The target is shikimate kinase from a Porticoccaceae bacterium: MDEDLDNIEAKKDSIVLIGMPGAGKTTIAPLLAEKLGWSLIDTDDNIETAACKSCQEIVDQYGYLYFRNLEEKELISINLENHVIATGGSAVYSIAGMSHLKSRSMVIFMQISFEDLLHRKLDMKNRGIASKTGQTFHETYLERQPLYHKYADCTVDCSGKSRDQVLNEILDLIES

The starting design is a 73-residue minibinder: SKLAEKYLNKFKEAIKQGYPMDELTPISTALHYDFVAELLKRIGEGKIPMSFEEGYKLRVEVAKELKKLLDAQ

Structure prediction before any mutation:
Amino acid sequence: MDEDLDNIEAKKDSIVLIGMPGAGKTTIAPLLAEKLGWSLIDTDDNIETAACKSCQEIVDQYGYLYFRNLEEKELISINLENHVIATGGSAVYSIAGMSHLKSRSMVIFMQISFEDLLHRKLDMKNRGIASKTGQTFHETYLERQPLYHKYADCTVDCSGKSRDQVLNEILDLIES
Amino acid sequence: SKLAEKYLNKFKEAIKQGYPMDELTPISTALHYDFVAELLKRIGEGKIPMSFEEGYKLRVEVAKELKKLLDAQ
Repeated sequence: MDEDLDNIEAKKDSIVLIGMPGAGKTTIAPLLAEKLGWSLIDTDDNIETAACKSCQEIVDQYGYLYFRNLEEKELISINLENHVIATGGSAVYSIAGMSHLKSRSMVIFMQISFEDLLHRKLDMKNRGIASKTGQTFHETYLERQPLYHKYADCTVDCSGKSRDQVLNEILDLIES
Repeated sequence: SKLAEKYLNKFKEAIKQGYPMDELTPISTALHYDFVAELLKRIGEGKIPMSFEEGYKLRVEVAKELKKLLDAQ
């Protein structure tokens, strides 16, 4: 049963958070990294650094497909151990990017109800959403749910929970 | 590194060609990711004596240098 030893030796050494913008990835990721004594990557920050523009500016000036191309290049470039990786909401459109991340990372879907997401969105500035031109936020939400489920190793339902509750649930998943 | 200098020089040449700013930004971005892809390939093949973590830091420095060149326009 060398497969079990290989799986143990190839044990995933990083954590990837996926989910809609506003699900709490950028709040939870730094807390999780601190608890684990790990480093943090935010893929949207890296894209903004590479493009010298905000994600909103990139999408507005060059389009959502251009942004997704940059996002795929960013996802493929991550080959680091002991990192918590917060991804953008559109990361799951990249088959190559997500396959790469899954090979080295535990992928956690931070699921949230649309109702809770709308309440959180009222408190956020518009941070550019890489979605199809003319697609509503609700249509984007519905479109992405099956993609998040496709790539997730585990799911945490964030609806109606505090950040501490979500963090503790993620920590429990990592230990199991 | 010599690889980083190669990509920075490619961007300096694009500046010399007189591309407008709305074209220079995507050129800079493409060069950054082309550099990253080549750097990671060479690290993985053992052709650059550098860890992936060191490569990650170098890509950040190259992004800063590209930004300085872009901001000077």

The site spans the target's helical residues from N46 to A51 and from Y62 to S77, strand residues I41 and H83, and loop residues C52, K53, N79 and L80. The binder faces it with its second and third helices. Every structure and binding effect described here is computed, not measured. Each mutant is built from and compared with the incumbent, the best design so far, and substitutions always refer to the binder.

What comes of T to I at position 25, L to Y at 40 and V to D at 60? Predicted affinity is much lower. I25 and Y40 keep their predecessors' partners, target K53 and S77, while D60 grazes target T49. Binder Y56 trades target L80 for H83, Y33 loses target L70, and R59 loses its hydrogen bond to target S77. These shifts may outweigh the gains.

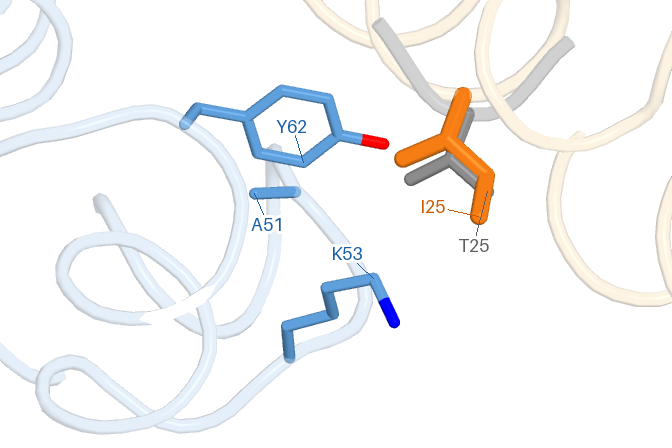
T to I at position 25 near target A51, K53 and Y62, with the old side chain gray, the new one orange and target residues blue. These views use one predicted model apiece and draw its polar contacts as dashes; the description keeps to bonds found in a majority of the models.

How about K to P at position 2, M to K at 21, D to E at 22 and F to Y at 52? Predicted affinity is higher, and this mutant becomes the incumbent. Positions 2 and 21 make no steady target contact, 22 still skims target Y62, and the ring at 52 still rests on target N79. The contacts do not explain the gain.

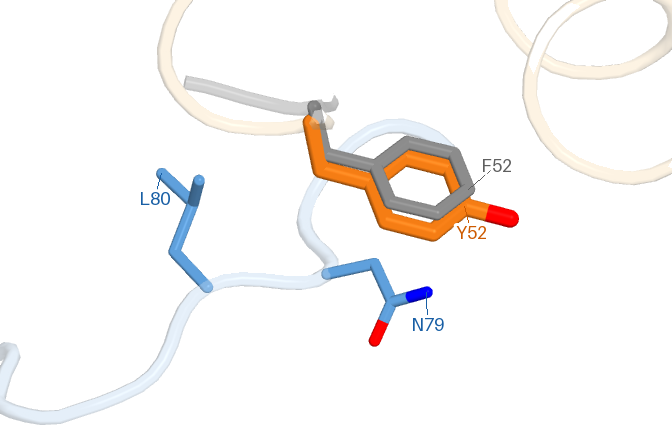
F to Y at position 52, beside target N79 and L80.

What follows from P to L at position 26 and L to N at 40, both in the second helix? Predicted affinity is higher, and both are carried forward. Proline touched target Y62, whereas leucine also reaches Y66, a nonpolar side chain against aromatic rings. Asparagine replaces simple packing against target S77 with a hydrogen bond to its backbone. Either could account for the rise.

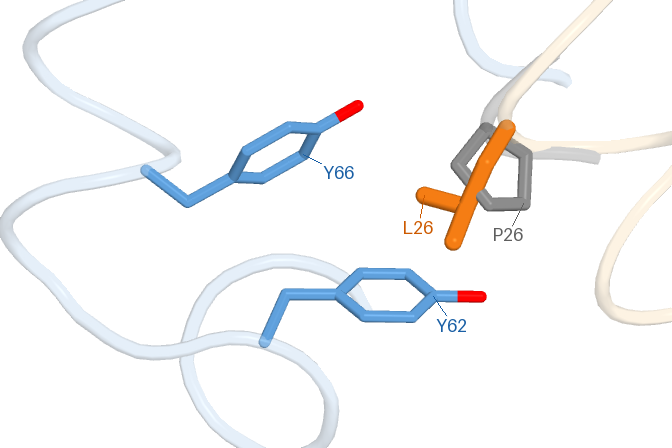
P to L at position 26, beside target Y62 and Y66.

Suppose the substitutions are T to Q at position 29, Y to G at 33, Y to F at 52 and K to Y at 67? Predicted affinity is far lower, and the binder cannot be placed reliably. In the incumbent, Y33 lies against target A50, L70 and K73 and hydrogen bonds to E74. Glycine offers none of that, though disturbing T29, which meets target A51 and L70, may also matter.

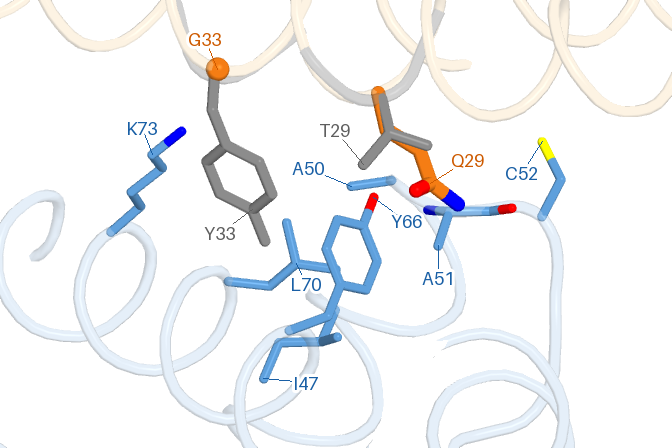
Y to G at position 33 and T to Q at 29, overlaid on the earlier pose near target A50, A51 and L70.

What about E to K at position 22, I to M at 43, Y to E at 52 and E to K at 53? The result is much lower predicted affinity. Binder E22, which in this incumbent forms a salt bridge with target K53 and a hydrogen bond with Y62, gives way to a lysine that only leans on Y62. E52 leaves target N79 for a salt bridge with R104, apparently too little compensation. Positions 43 and 53 have little or no target contact.

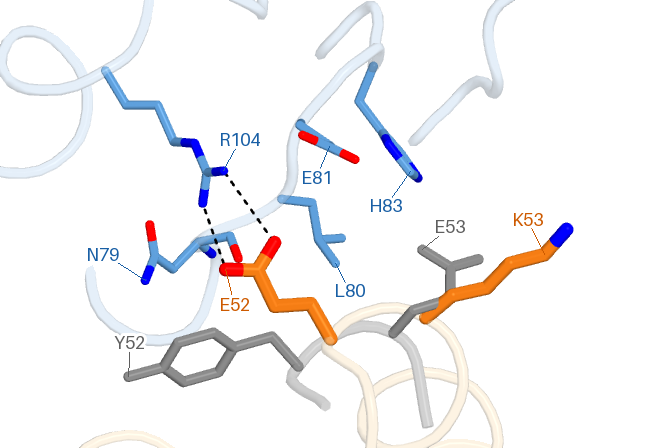
Y to E at position 52 and E to K at 53, near target N79, L80 and R104.

How does the binder respond to Y to N at position 52 and A to P at 63? Predicted affinity is far lower. N52 hydrogen bonds to the backbone of target N79, and P63 sits closer against target T49 than alanine did. The lost ring may be the cost, or proline may strain the third helix, since it cannot donate a backbone hydrogen bond.

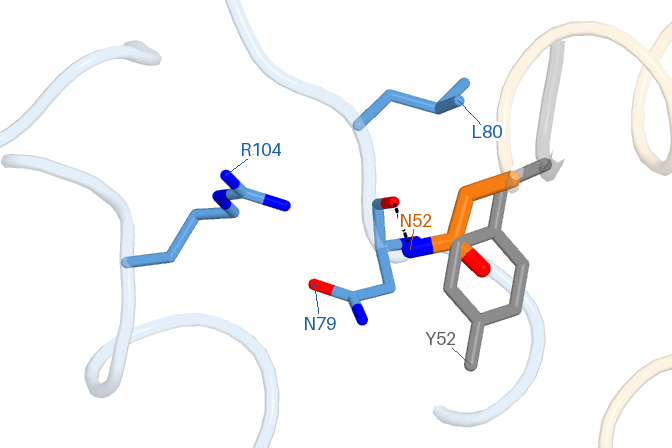
Y to N at position 52, near target N79, L80 and R104.

Where do H to I at position 32, Y to R at 33 and N to S at 40 lead? They lead to much lower predicted affinity, with no dependable pose. The original residues covered target A50, L70 and E74 and bonded to the S77 backbone. Arginine might pair with target E74, but it lacks tyrosine's ring and brings positive charge near target K73.

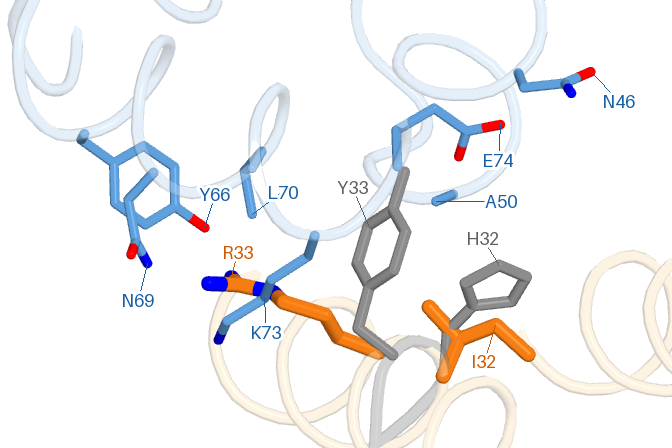
Y to R at position 33 and H to I at 32, overlaid on the earlier pose near target A50, K73 and E74.

What is the effect of E to D at position 22, L to K at 26 and N to L at 40? Predicted affinity ends up much lower. D22 bonds to target Y62 but drops the salt bridge to K53. K26 still meets target Y62 and Y66, now bringing a charge to their rings. L40 gives up the backbone hydrogen bond to target S77, and binder Y56 loses target L80.

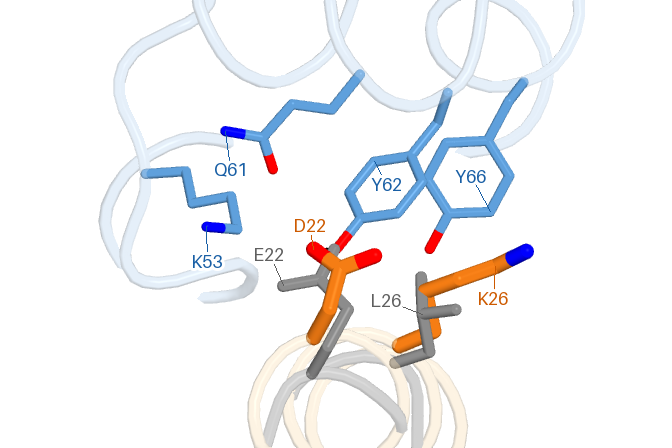
E to D at position 22 and L to K at 26, near target K53, Y62 and Y66.

And E to N at position 22, L to K at 26, H to F at 32 and N to L at 40? Here predicted affinity is far lower. Positions 22, 26 and 40 lose steady contact with the target, and position 32 moves from target A50 to L65, suggesting that the binder has shifted.

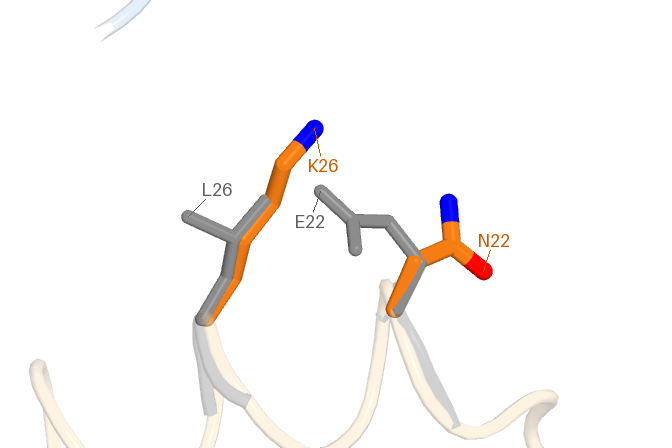
L to K at position 26 and E to N at 22, with the old binder overlaid on the new pose and no target residue close enough to draw.

What happens with L to K at position 26, R to K at 42 and R to E at 59? Much lower predicted affinity follows. K26 stays against target Y62 and Y66, and position 42 has no steady target contact. R59 had a salt bridge to target E74 and a hydrogen bond to S77, and E59 has neither. Repulsion from target E74 is plausible, although K26 may share the blame.

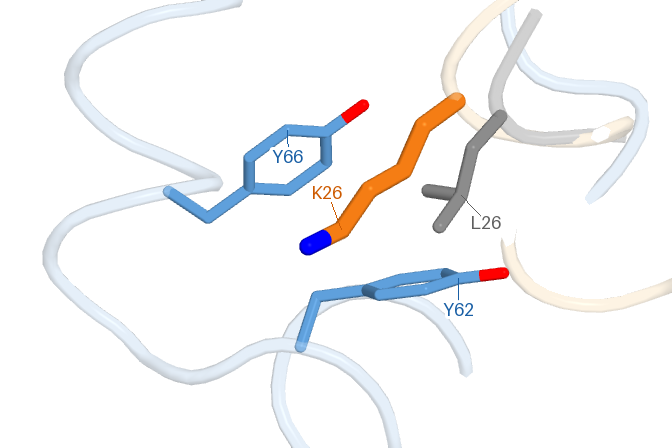
L to K at position 26, beside target Y62 and Y66.

How do H to F at position 32 and Y to R at 33 fare? Predicted affinity is much lower, and no trustworthy placement emerges. A ring remains at 32, which faced target A50, but the tyrosine against target L70 and E74 is gone. Position 33 is the common thread among the mutants that could not be placed so far.

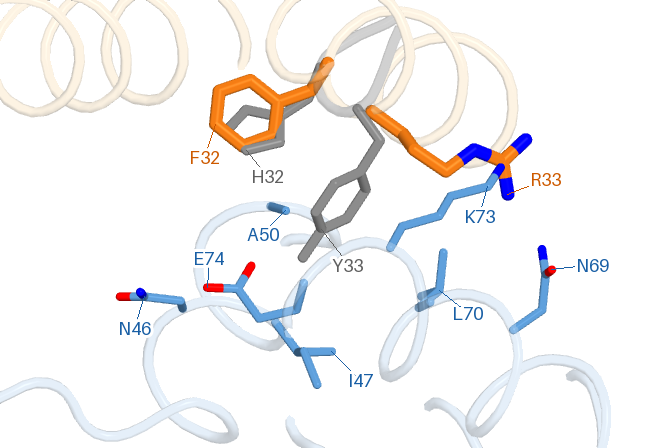
Y to R at position 33 and H to F at 32, overlaid on the earlier pose near target A50, L70 and E74.

What of E to W at position 22, T to M at 29, Y to D at 33 and L to F at 70? The mutant has far lower predicted affinity and an uncertain pose. Aspartate would put a short acid near target E74 and uncover target L70. The larger residues at 22, 29 and 70 could also crowd their former partners, including target Y62, A51 and C52 respectively.

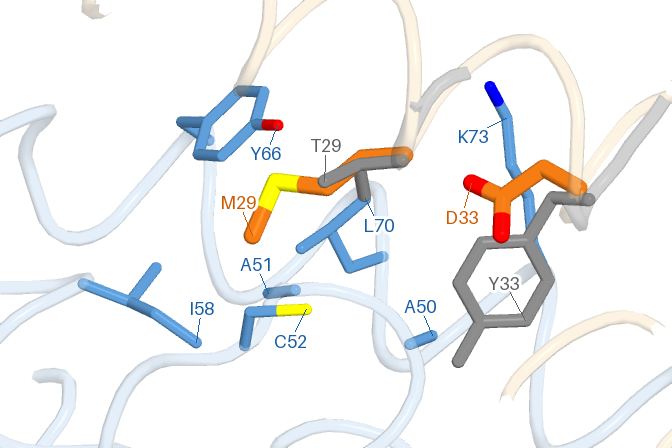
Y to D at position 33 and T to M at 29, overlaid on the earlier pose near target A50, A51 and L70.

What results from K to E at position 6, F to L at 11 and V to M at 60? Predicted affinity is higher, making this the new incumbent. Positions 6 and 11, in the first helix, have no steady target contact. Neither did V60, but the longer, flexible methionine reaches target N46, while binder L70 loses target C52. The added reach may help, but it is not tested alone.

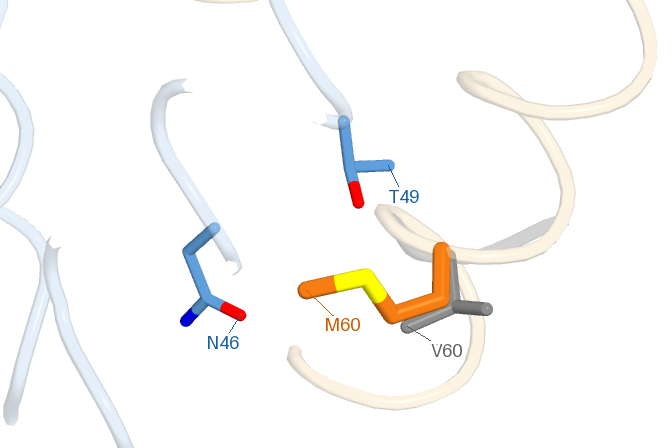
V to M at position 60, beside target N46 and T49.

How does a mutant with Y to E at position 33 and M to F at 60 compare? Its predicted affinity is much lower. The binder adopts a different pose, with E33 paired to target R68 and F60 moved from target N46 to Y66, N69 and L70. These contacts apparently cannot replace the arrangement around binder Y33.

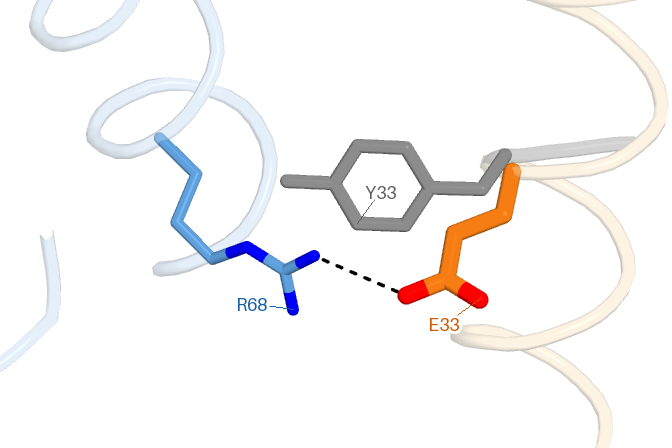
Y to E at position 33 beside target R68, with the old binder overlaid on the new pose.

What do E to D at position 22, H to F at 32 and Y to F at 52 bring? Predicted affinity is about unchanged, and the incumbent stays. D22 brushes target Y62, as E22 does in this incumbent, and the new rings keep target A50 and N79, though binder M60 loses target N46. The hydroxyl at 52 seems dispensable. Tolerance of F32 also points to R33 as the problem when those two came together.

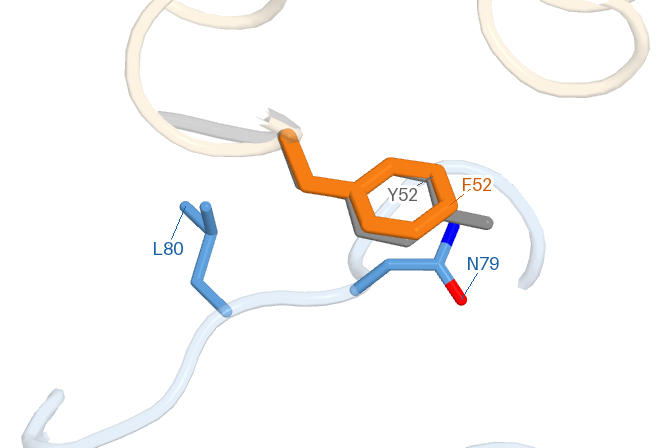
Y to F at position 52, beside target N79 and L80.

What about Y to D at position 33, V to A at 36, Y to F at 52 and Y to L at 56? Predicted affinity is far lower, with the pose unresolved. V36 only grazed target S77, and F52 was just tolerated, so suspicion falls on the other tyrosines. Besides the loss of Y33, leucine cannot reproduce Y56's hydrogen bond to target N46 and may cover target I41 and L80 less well.

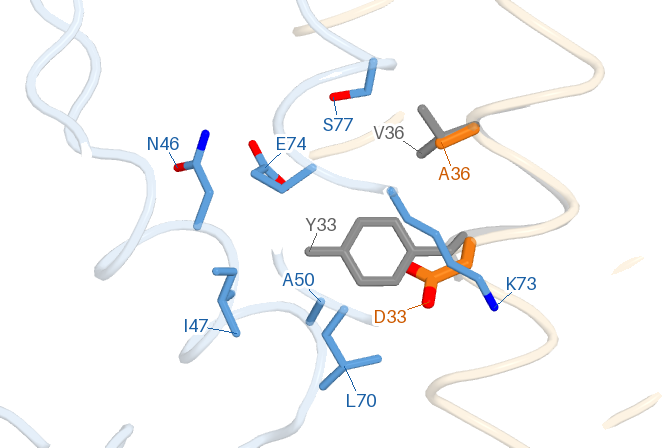
Y to D at position 33 and V to A at 36, overlaid on the earlier pose near target L70, E74 and S77.

What comes of H to D at position 32 and K to A at 67? Predicted affinity is lower. D32 still meets target A50, but places a charge by a nonpolar side chain, and the short A67 scarcely reaches target C52, where lysine lay. Binder R59 loses its hydrogen bond to target S77. New contacts from binder T29, M60 and L70 do not appear to compensate.

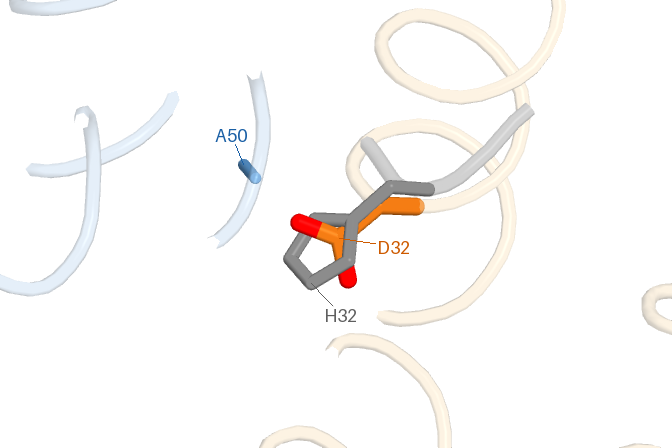
H to D at position 32, beside target A50.

The best design overall is the incumbent that introduced E6, L11 and M60, with a confidently modelled interface and much higher predicted affinity than the start: SPLAEEYLNKLKEAIKQGYPKEELTLISTALHYDFVAELNKRIGEGKIPMSYEEGYKLRMEVAKELKKLLDAQ

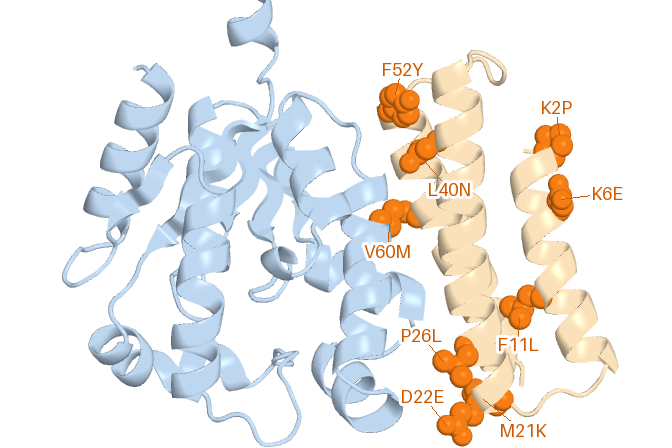
The final complex, with the target pale blue, the binder pale orange and side chains that differ from the start as orange spheres.

The predictions favor, most consistently, tyrosine at binder position 33, covering target A50, L70 and K73 and bonding to E74. Every mutant replacing it loses or changes its pose, though each carries other substitutions too. They also favor keeping R59 against target E74 and S77, Y56 against target I41, L80 and N46, a small T29 by target A51, and a long K67 by target C52.

Around these, the modelled interface prefers leucine at 26 by target Y62, asparagine at 40 for the target S77 backbone, and rings at 32 and 52 against target A50 and N79. Methionine at 60 may add to this. Because substitutions came in groups, the things to avoid are also inferences: lysine at 26, acids at 32, 33, 59 or 60, a lost ring at 33 or 52, and proline in the middle of the third helix.